Scientist: The target is the GreA/GreB family elongation factor from Dokdonella immobilis: MKKKPEITLSRVDAERLERMLESPDYKSFPGRRELEEEIARARIVEPTQVPASVVTMNSSVRFRIASSGSTFSLTLVYPRDAGRSSDTISILAPVGSALLGLSEGDEIAWPAPGGGMLNVEIVEVTYQPERSGDFAA

The starting design is a 91-residue minibinder: MEELIERMKRLAERIEDLEDRGEIMDAFYEILLILEILASNFGDPEEYLDVEKMERVFDLIERGDYERARRVLRELIEAYEELLEELRRRR

Backbone model:
């Protein structure tokens, strides 16, 4: 079920995610174990070495539901940045954690609430901080 | 957030006119995805998502009882919209 290609993470994202997971505020949430496993097996690179097609933290991504062709455009964020913007998805959400590290053209199966499965394809990374020079952010 | 809520409501209206089970299920799954996205902005999605109603809608669609499925889905969406507005005002 969880078998997917090795993902690429910037060292900055990996360190921030590990710090988040150590925080008392985020000791439990759906998908925590899966996120830890993804980080542990990821290829860690410097931010300048992350391919532009990879979904990173604070990246904006457009993805498509395979069966209907419907698209969504979201920005993957840390929990404290989630909320007031209509276009964010928290890393704590199952869809959010599943998007991390995927590349344009990748597909994943997302388990929907209620027991179904939804196939999603990454269409385009429309903004990536690493590509835009926002490494310190 | 308002754009996703409006999109969800348009999908629910579209389901009223659909007769194919696959198309109805696709629209329902898209609504569920929108709900997860919206709930993620307020913390633990399990606290805010009514999984029992979602499972009931799924089962009703599978059985071909589309009229009852639509009714339960409308109730789910309306309750969730009220919850989201309450949470946004308070936090």
């Amino acid at each position: 079920m969880k078998k997917k290609p090795e993902i690429t993470l910037s060292r900055v994202d990996a360190e921030r995610l590990e710090r988040m997971l150590e925080s008392p505020d985020y000791k439990s949430f759906p998908g925590r174990r899966e996120l830890e496993e993804e980080i542990a097996r990821a290829r860690i690179v410097e931010p300048t070495q992350v391919p532009a097609s990879v979904v990173t933290m604070n990246s904006s991504v457009r993805f498509r539901i395979a069966s209907s062709g419907s698209t969504f455009s979201l920005t993957l964020v840390y929990p404290r940045d989630a909320g007031r913007s209509s276009d964010t998805i928290s890393i704590l959400a199952p869809v959010g954690s599943a998007l991390l590290g995927l590349s344009e053209g990748d597909e994943i199966a997302w388990p929907a609430p209620g027991g179904g499965m939804l196939n999603v394809e990454i269409v385009e990374v429309t903004y990536q901080p690493e590509r835009s020079g926002d490494f310190a952010a | 957030m308002e754009e996703l809520i409006e999109r969800m409501k348009r999908l629910a209206e579209r389901i009223e006119d659909l007769e194919d089970r696959g198309e109805i299920m696709d629209a329902f799954y898209e609504i569920l995805l929108i709900l997860e996205i919206l709930a993620s902005n307020f913390g633990d999605p399990e606290e805010y998502l009514d999984v029992e109603k979602m499972e009931r809608v799924f089962d009703l669609i599978e059985r071909g009882d589309y009229e009852r499925a639509r009714r339960v889905l409308r109730e789910l969406i309306e309750a969730y919209e009220e919850l989201l507005e309450e949470l946004r005002r308070r936090r």

What does the site look like?

Colleague: Binder helix 2 lies across a hydrophobic patch formed by target I65, F72, L74, I89, V95 and W110, bordered by loops rich in serine and glycine. All structures and binding outcomes here are computed predictions, not measurements.

Scientist: The first step changes binder I to F at position 37. What happens?

Colleague: I37, on helix 2, rests against target F72, L74 and I89. With phenylalanine the design ranks far worse, and no reliable complex emerges. The ring is probably too bulky for that space.

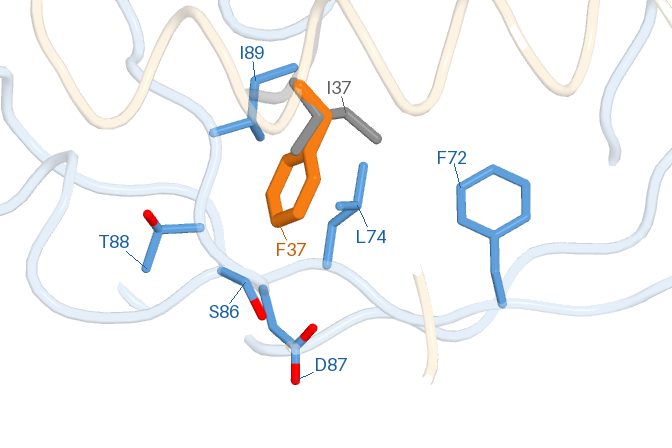
I to F at binder position 37 near target F72, L74 and I89, with the old side chain gray, the new one orange and target residues blue. Here and below, any dashes link polar atoms that lie close in one sampled model; a bond that most other predictions lack is treated as absent in the text.

Scientist: What about D to Y at position 26, Y to I at 29, E to A at 36 and L to K at 49?

Colleague: Binder D26 hydrogen-bonds to target S67, Y29 covers target A112, G116 and L118, and E36 bonds to target W110 and the V95 backbone. Loop residue L49 has no lasting contact. Predicted affinity is far lower, with the binder's placement uncertain. Alanine cannot make E36's bonds, though any of these changes could contribute.

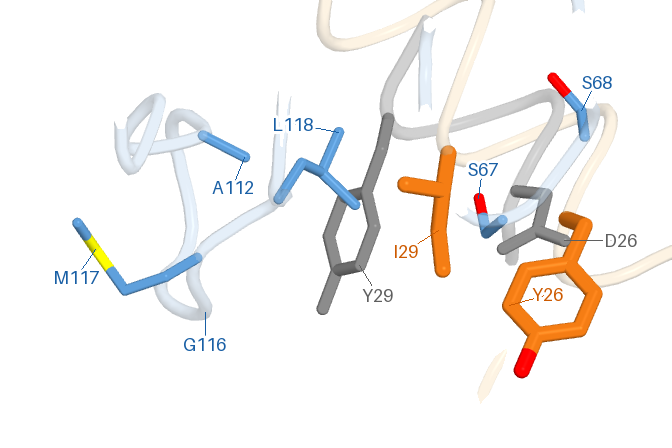
Y to I at position 29 and D to Y at 26, near target S67, G116 and L118.

Scientist: And E to F at position 30?

Colleague: Binder E30 lies along target I65 and F72 and hydrogen-bonds to target S70. The change is predicted to destabilize the complex greatly, leaving no dependable structure. Phenylalanine cannot accept that bond and may crowd the patch's edge.

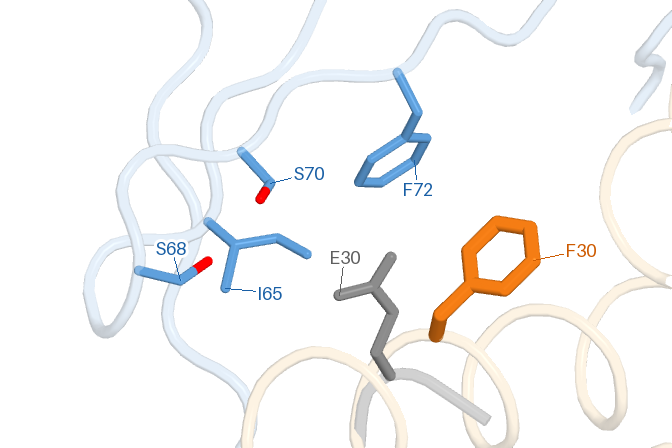
E to F at position 30, beside target I65, S70 and F72.

Scientist: Next is L to S at position 4, D to N at 26, N to Q at 41 and F to L at 58.

Colleague: Binder L4, on helix 1, touches target F72, D26 bonds to target S67, N41 bonds to target G83 and T88, and F58 grazes target G114. This version ranks worse and cannot be placed with confidence. Serine may leave target F72 less covered, but the effects cannot be separated.

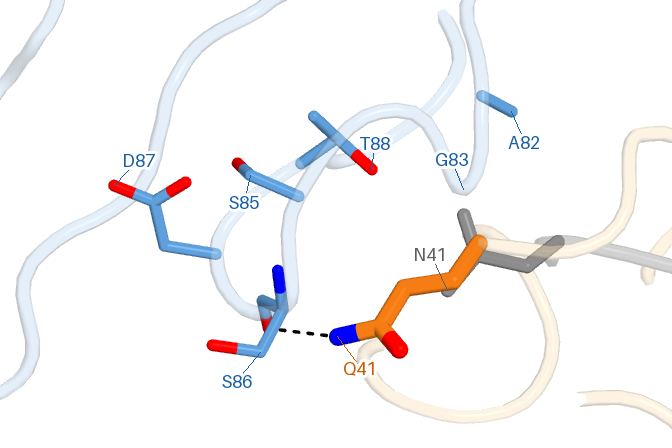
N to Q at position 41, near target G83, S86 and T88.

Scientist: How about S to A at position 40 with N to L at 41?

Colleague: Binder S40 only brushes the target around I89 and S90, next to N41's bonds with target G83 and T88. Predicted affinity is lower. Both new residues meet target I89, and L41 also meets target D87, but this packing apparently fails to repay the lost hydrogen bonds.

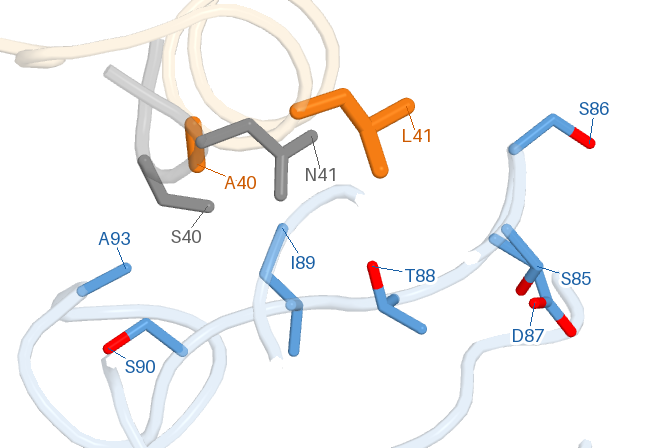
N to L at position 41 and S to A at 40, near target D87, T88 and I89.

Scientist: And L to I at position 4 with R to M at 7?

Colleague: Both helix 1 residues lean on target F72, and R7 also bonds to the target's T71 backbone. The ranking is about the same, so the working design stays. The binder shifts: M7 keeps target F72, I4 leaves it, and binder E3 bonds to target S73, perhaps offsetting the losses.

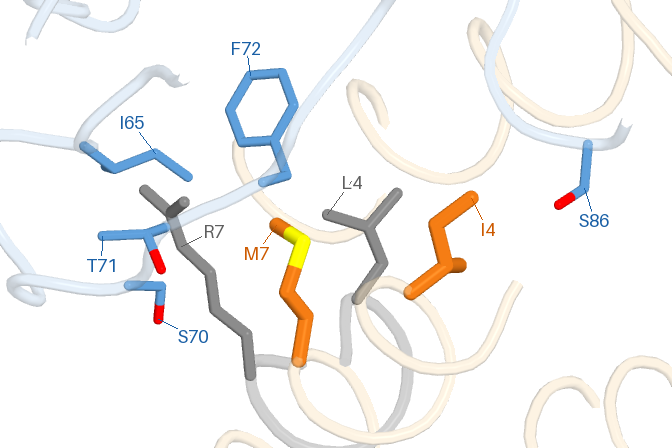
R to M at position 7 and L to I at 4, near target T71, F72 and S86, with the old binder overlaid on the new pose.

Scientist: What of Y to Q at position 29 with I to F at 37?

Colleague: Binder Y29 sits on target A112, G116 and L118, and I37 on target F72, L74 and I89. The pair ranks far worse, with no trustworthy arrangement. F37 does that alone, so this says little about glutamine.

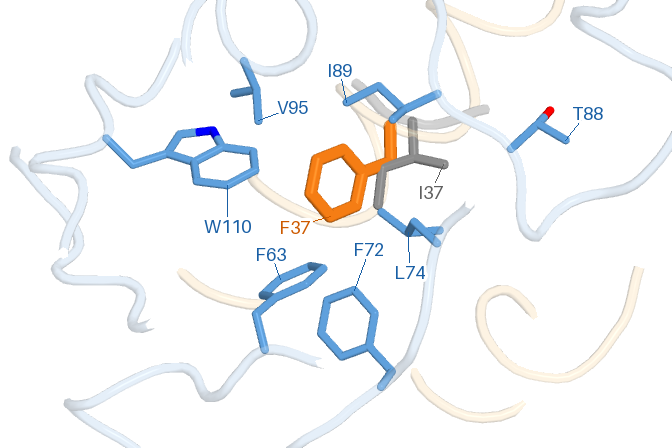
I to F at position 37, among target F72, L74 and I89.

Scientist: Then L to F at position 4, L to I at 32, L to I at 33 and S to L at 40?

Colleague: Binder L4 touches target F72, L32 touches target P113, and S40 skims target S90. L33 nestles among target F63, I65, F72, V95, W110 and L118. Predicted affinity is much lower, and the binding geometry is unresolved. Isoleucine's branching may fit poorly at 33, or the larger residues at 4 and 40 may clash.

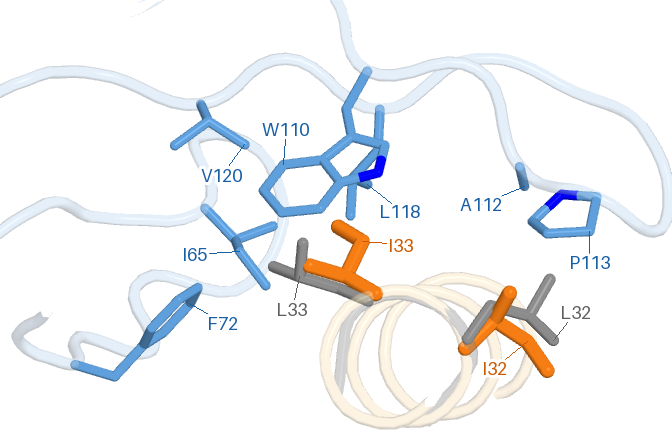
L to I at positions 33 and 32, near target F72, W110 and P113.

Scientist: What does E to S at position 36 do alone?

Colleague: Binder E36 presses against target P94, V95 and W110, bonding to the V95 backbone and the W110 side chain. Serine is predicted to destabilize the complex. It scarcely reaches target V95 and P113, and seems too short to make those bonds.

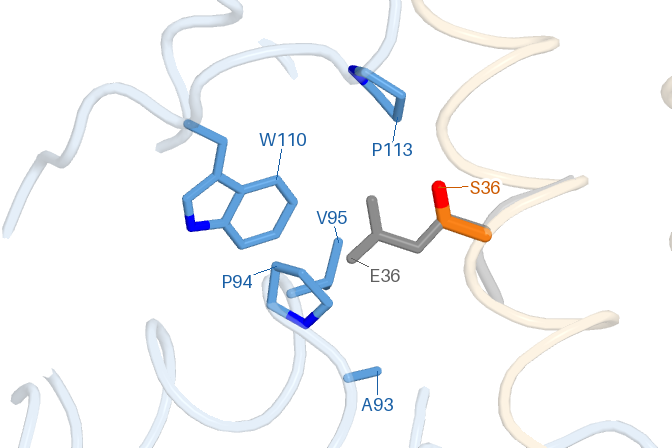
E to S at position 36, beside target P94, V95 and W110.

Scientist: And D to V at position 44 with E to R at 55?

Colleague: Binder D44, in a loop, grazes target P30, while E55, on helix 3, grazes target G114. The result ranks better and becomes the working design. R55 settles against target G114, V44 has no steady partner, and binder S40 gains a bond to the target's S90 backbone. The added contacts or the reduced negative charge may help, but neither change is isolated.

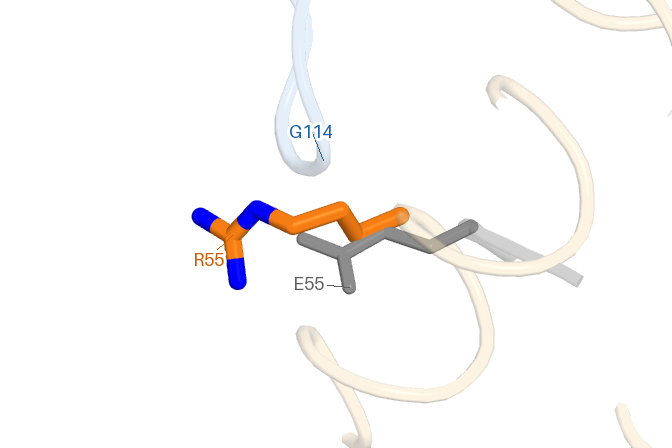
E to R at position 55, beside target G114.

Scientist: Next comes Y to L at position 29.

Colleague: Binder Y29 lies over target A112, G116 and L118. Predicted affinity is higher with leucine, which is carried forward. L29 contacts target G116, M117 and L118, while binder V51 takes over from L32 against target P113. A smaller hydrophobic side chain may let this target loop sit more snugly.

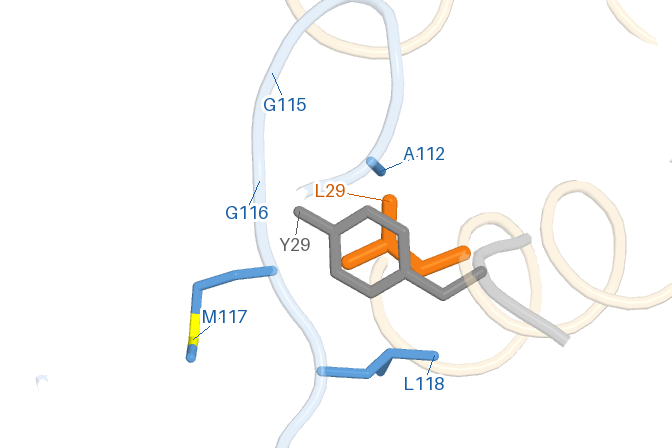
Y to L at position 29, near target G116, M117 and L118.

Scientist: What about M to F at position 1?

Colleague: Binder M1 now has only faint contact with target S86. The variant ranks worse. F1 rests more fully on that serine, so the contacts do not explain the drop.

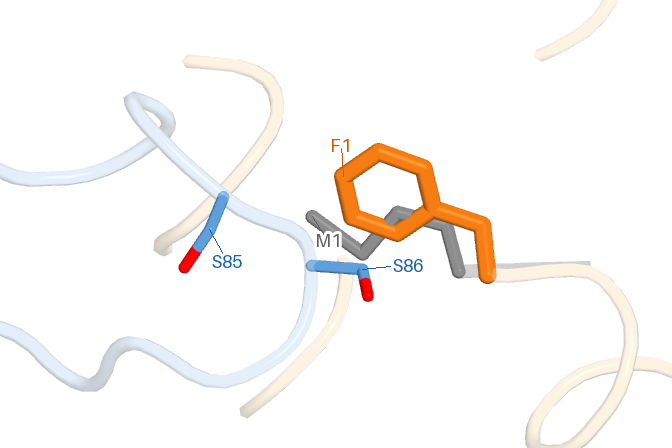
M to F at position 1, beside target S85 and S86.

Scientist: And L to A at position 32, L to M at 35, N to Q at 41 and Y to F at 80?

Colleague: Binder L32 brushes target W110, A112 and P113, N41 bonds to target G83 and T88, and L35 and Y80 make no sustained target contact. Together the changes are predicted to stabilize the complex, and all join the working design. Q41 bonds to the backbone of target S86 and T88, and binder V44 reaches target F29. A32 stays marginal, and M35 and F80 remain off the interface. Glutamine's reach may help, but it also appears in an earlier losing combination, so the credit is uncertain.

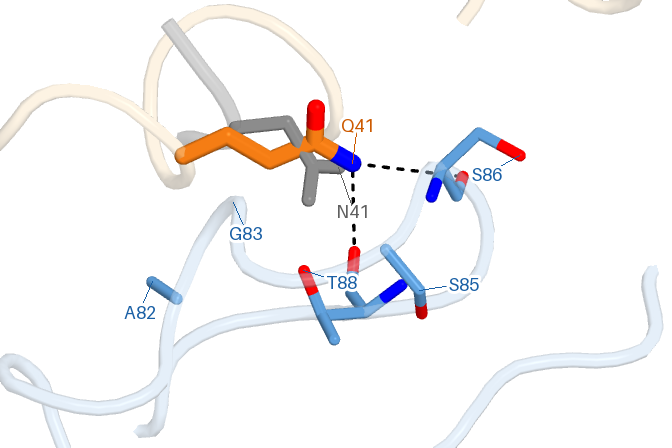
N to Q at position 41, near target G83, S86 and T88.

Scientist: How does L to M at position 29 with L to Y at 33 fare?

Colleague: Binder L29 touches target G116 and L118, while L33 sits among target I65, F72, V95 and W110. This step ranks far worse. M29 adds contacts, and Y33 bonds to the target's W110 backbone but leaves I65 and F72. Binder E36 also loses its hold on target W110, suggesting that tyrosine disrupts the central fit.

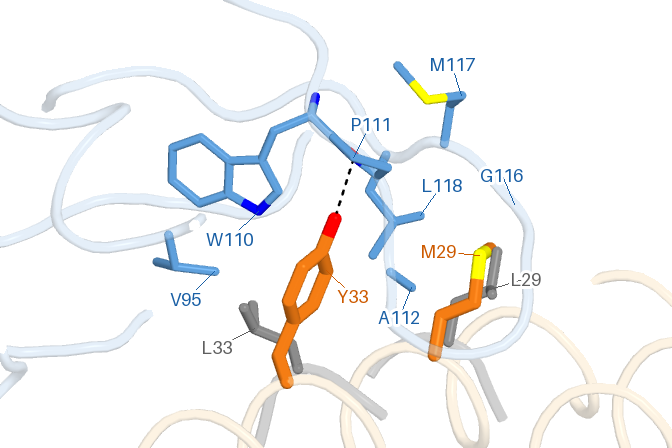
L to Y at position 33 and L to M at 29, near target V95, W110 and L118.

Scientist: What about R to H at position 7, D to E at 26, E to A at 30 and M to Q at 54?

Colleague: Binder R7 and E30 bond to target T71 and S70 respectively, D26 skims target S67, and M54 rests on target P113. Predicted affinity is lower. E26 gains bonds to target S67, but the bonds from 7 and 30 vanish, Q54 hardly engages, and binder L33 and I37 leave target F72. Gains at the rim probably cannot offset a looser center.

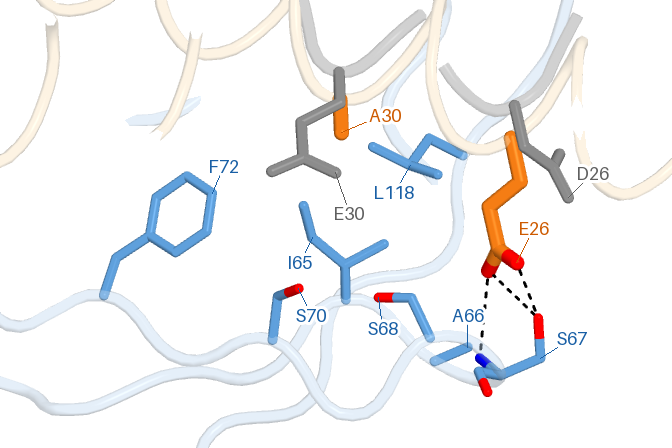
E to A at position 30 and D to E at 26, near target I65, S67 and S70.

Scientist: And M to F at position 1, R to Y at 7, E to Q at 30 and L to V at 49?

Colleague: Binder M1 bonds through its backbone to target S86, R7 and E30 flank target F72 while bonding to target T71 and S70, and L49 grazes target P113. The set is predicted to destabilize the complex severely. Y7 and Q30 both bond to target S70, yet binder L33 and I37 again lose target F72, and S40 loses its bond to target S90. Those losses may outweigh the new bonds.

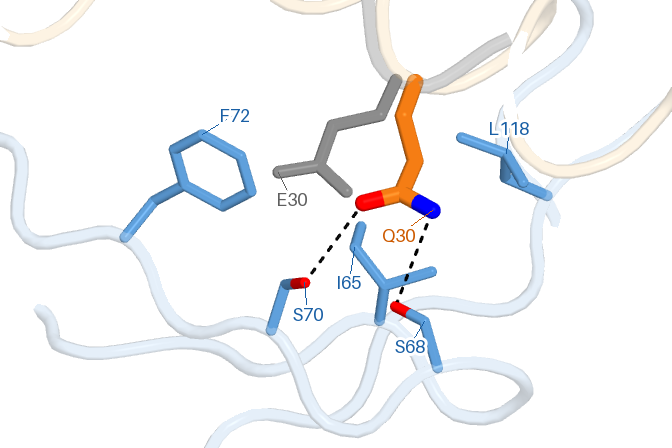
E to Q at position 30, near target I65, S68 and S70.

Scientist: What does E to S at position 36 do in this working design?

Colleague: Binder E36 contacts target A93, P94 and W110, still bonding to target V95 and W110. Serine ranks worse here too. It keeps only a glancing contact with target W110, which again suggests that reach and hydrogen bonding matter.

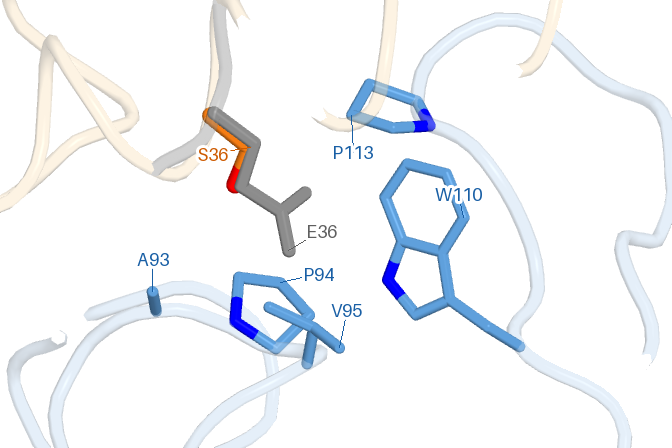
E to S at position 36, beside target A93, V95 and W110.

Scientist: Which design comes out best overall?

Colleague: The one carrying L29, A32, M35, Q41, V44, R55 and F80. It ranks far better than the start, and its interface is confidently predicted: MEELIERMKRLAERIEDLEDRGEIMDAFLEIALIMEILASQFGVPEEYLDVEKMRRVFDLIERGDYERARRVLRELIEAFEELLEELRRRR

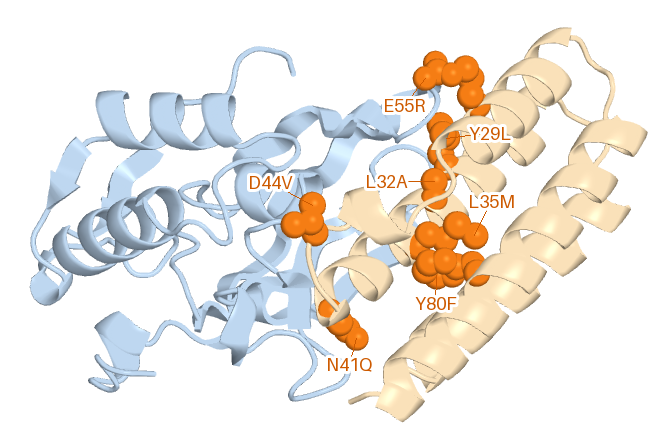
The final complex, with the target pale blue, the binder pale orange and side chains that differ from the start as orange spheres.

Scientist: So what does this target want from a binder?

Colleague: The predictions favor a helix with aliphatic side chains at its center: binder L33 and I37 in the patch around target F72, and leucine over tyrosine at 29 against target G116 and L118. Around them they favor polar side chains that reach their partners, most clearly E36 to target V95 and W110. The best design also bonds E30 to target S70, and R7, S40 and Q41 to the target backbone, though the evidence there is less direct. Binder L4 and I34 help cover target F72, while V51, M54, R55 and F58 line the target loop from P113 to G116.

The predictions disfavor phenylalanine at 1, 30 or 37 and serine at 36. Combined changes also argue against replacing L33 or putting leucine at 41. Extra contacts at the rim do not appear to raise predicted affinity when the binder loosens its hold on target F72 or W110.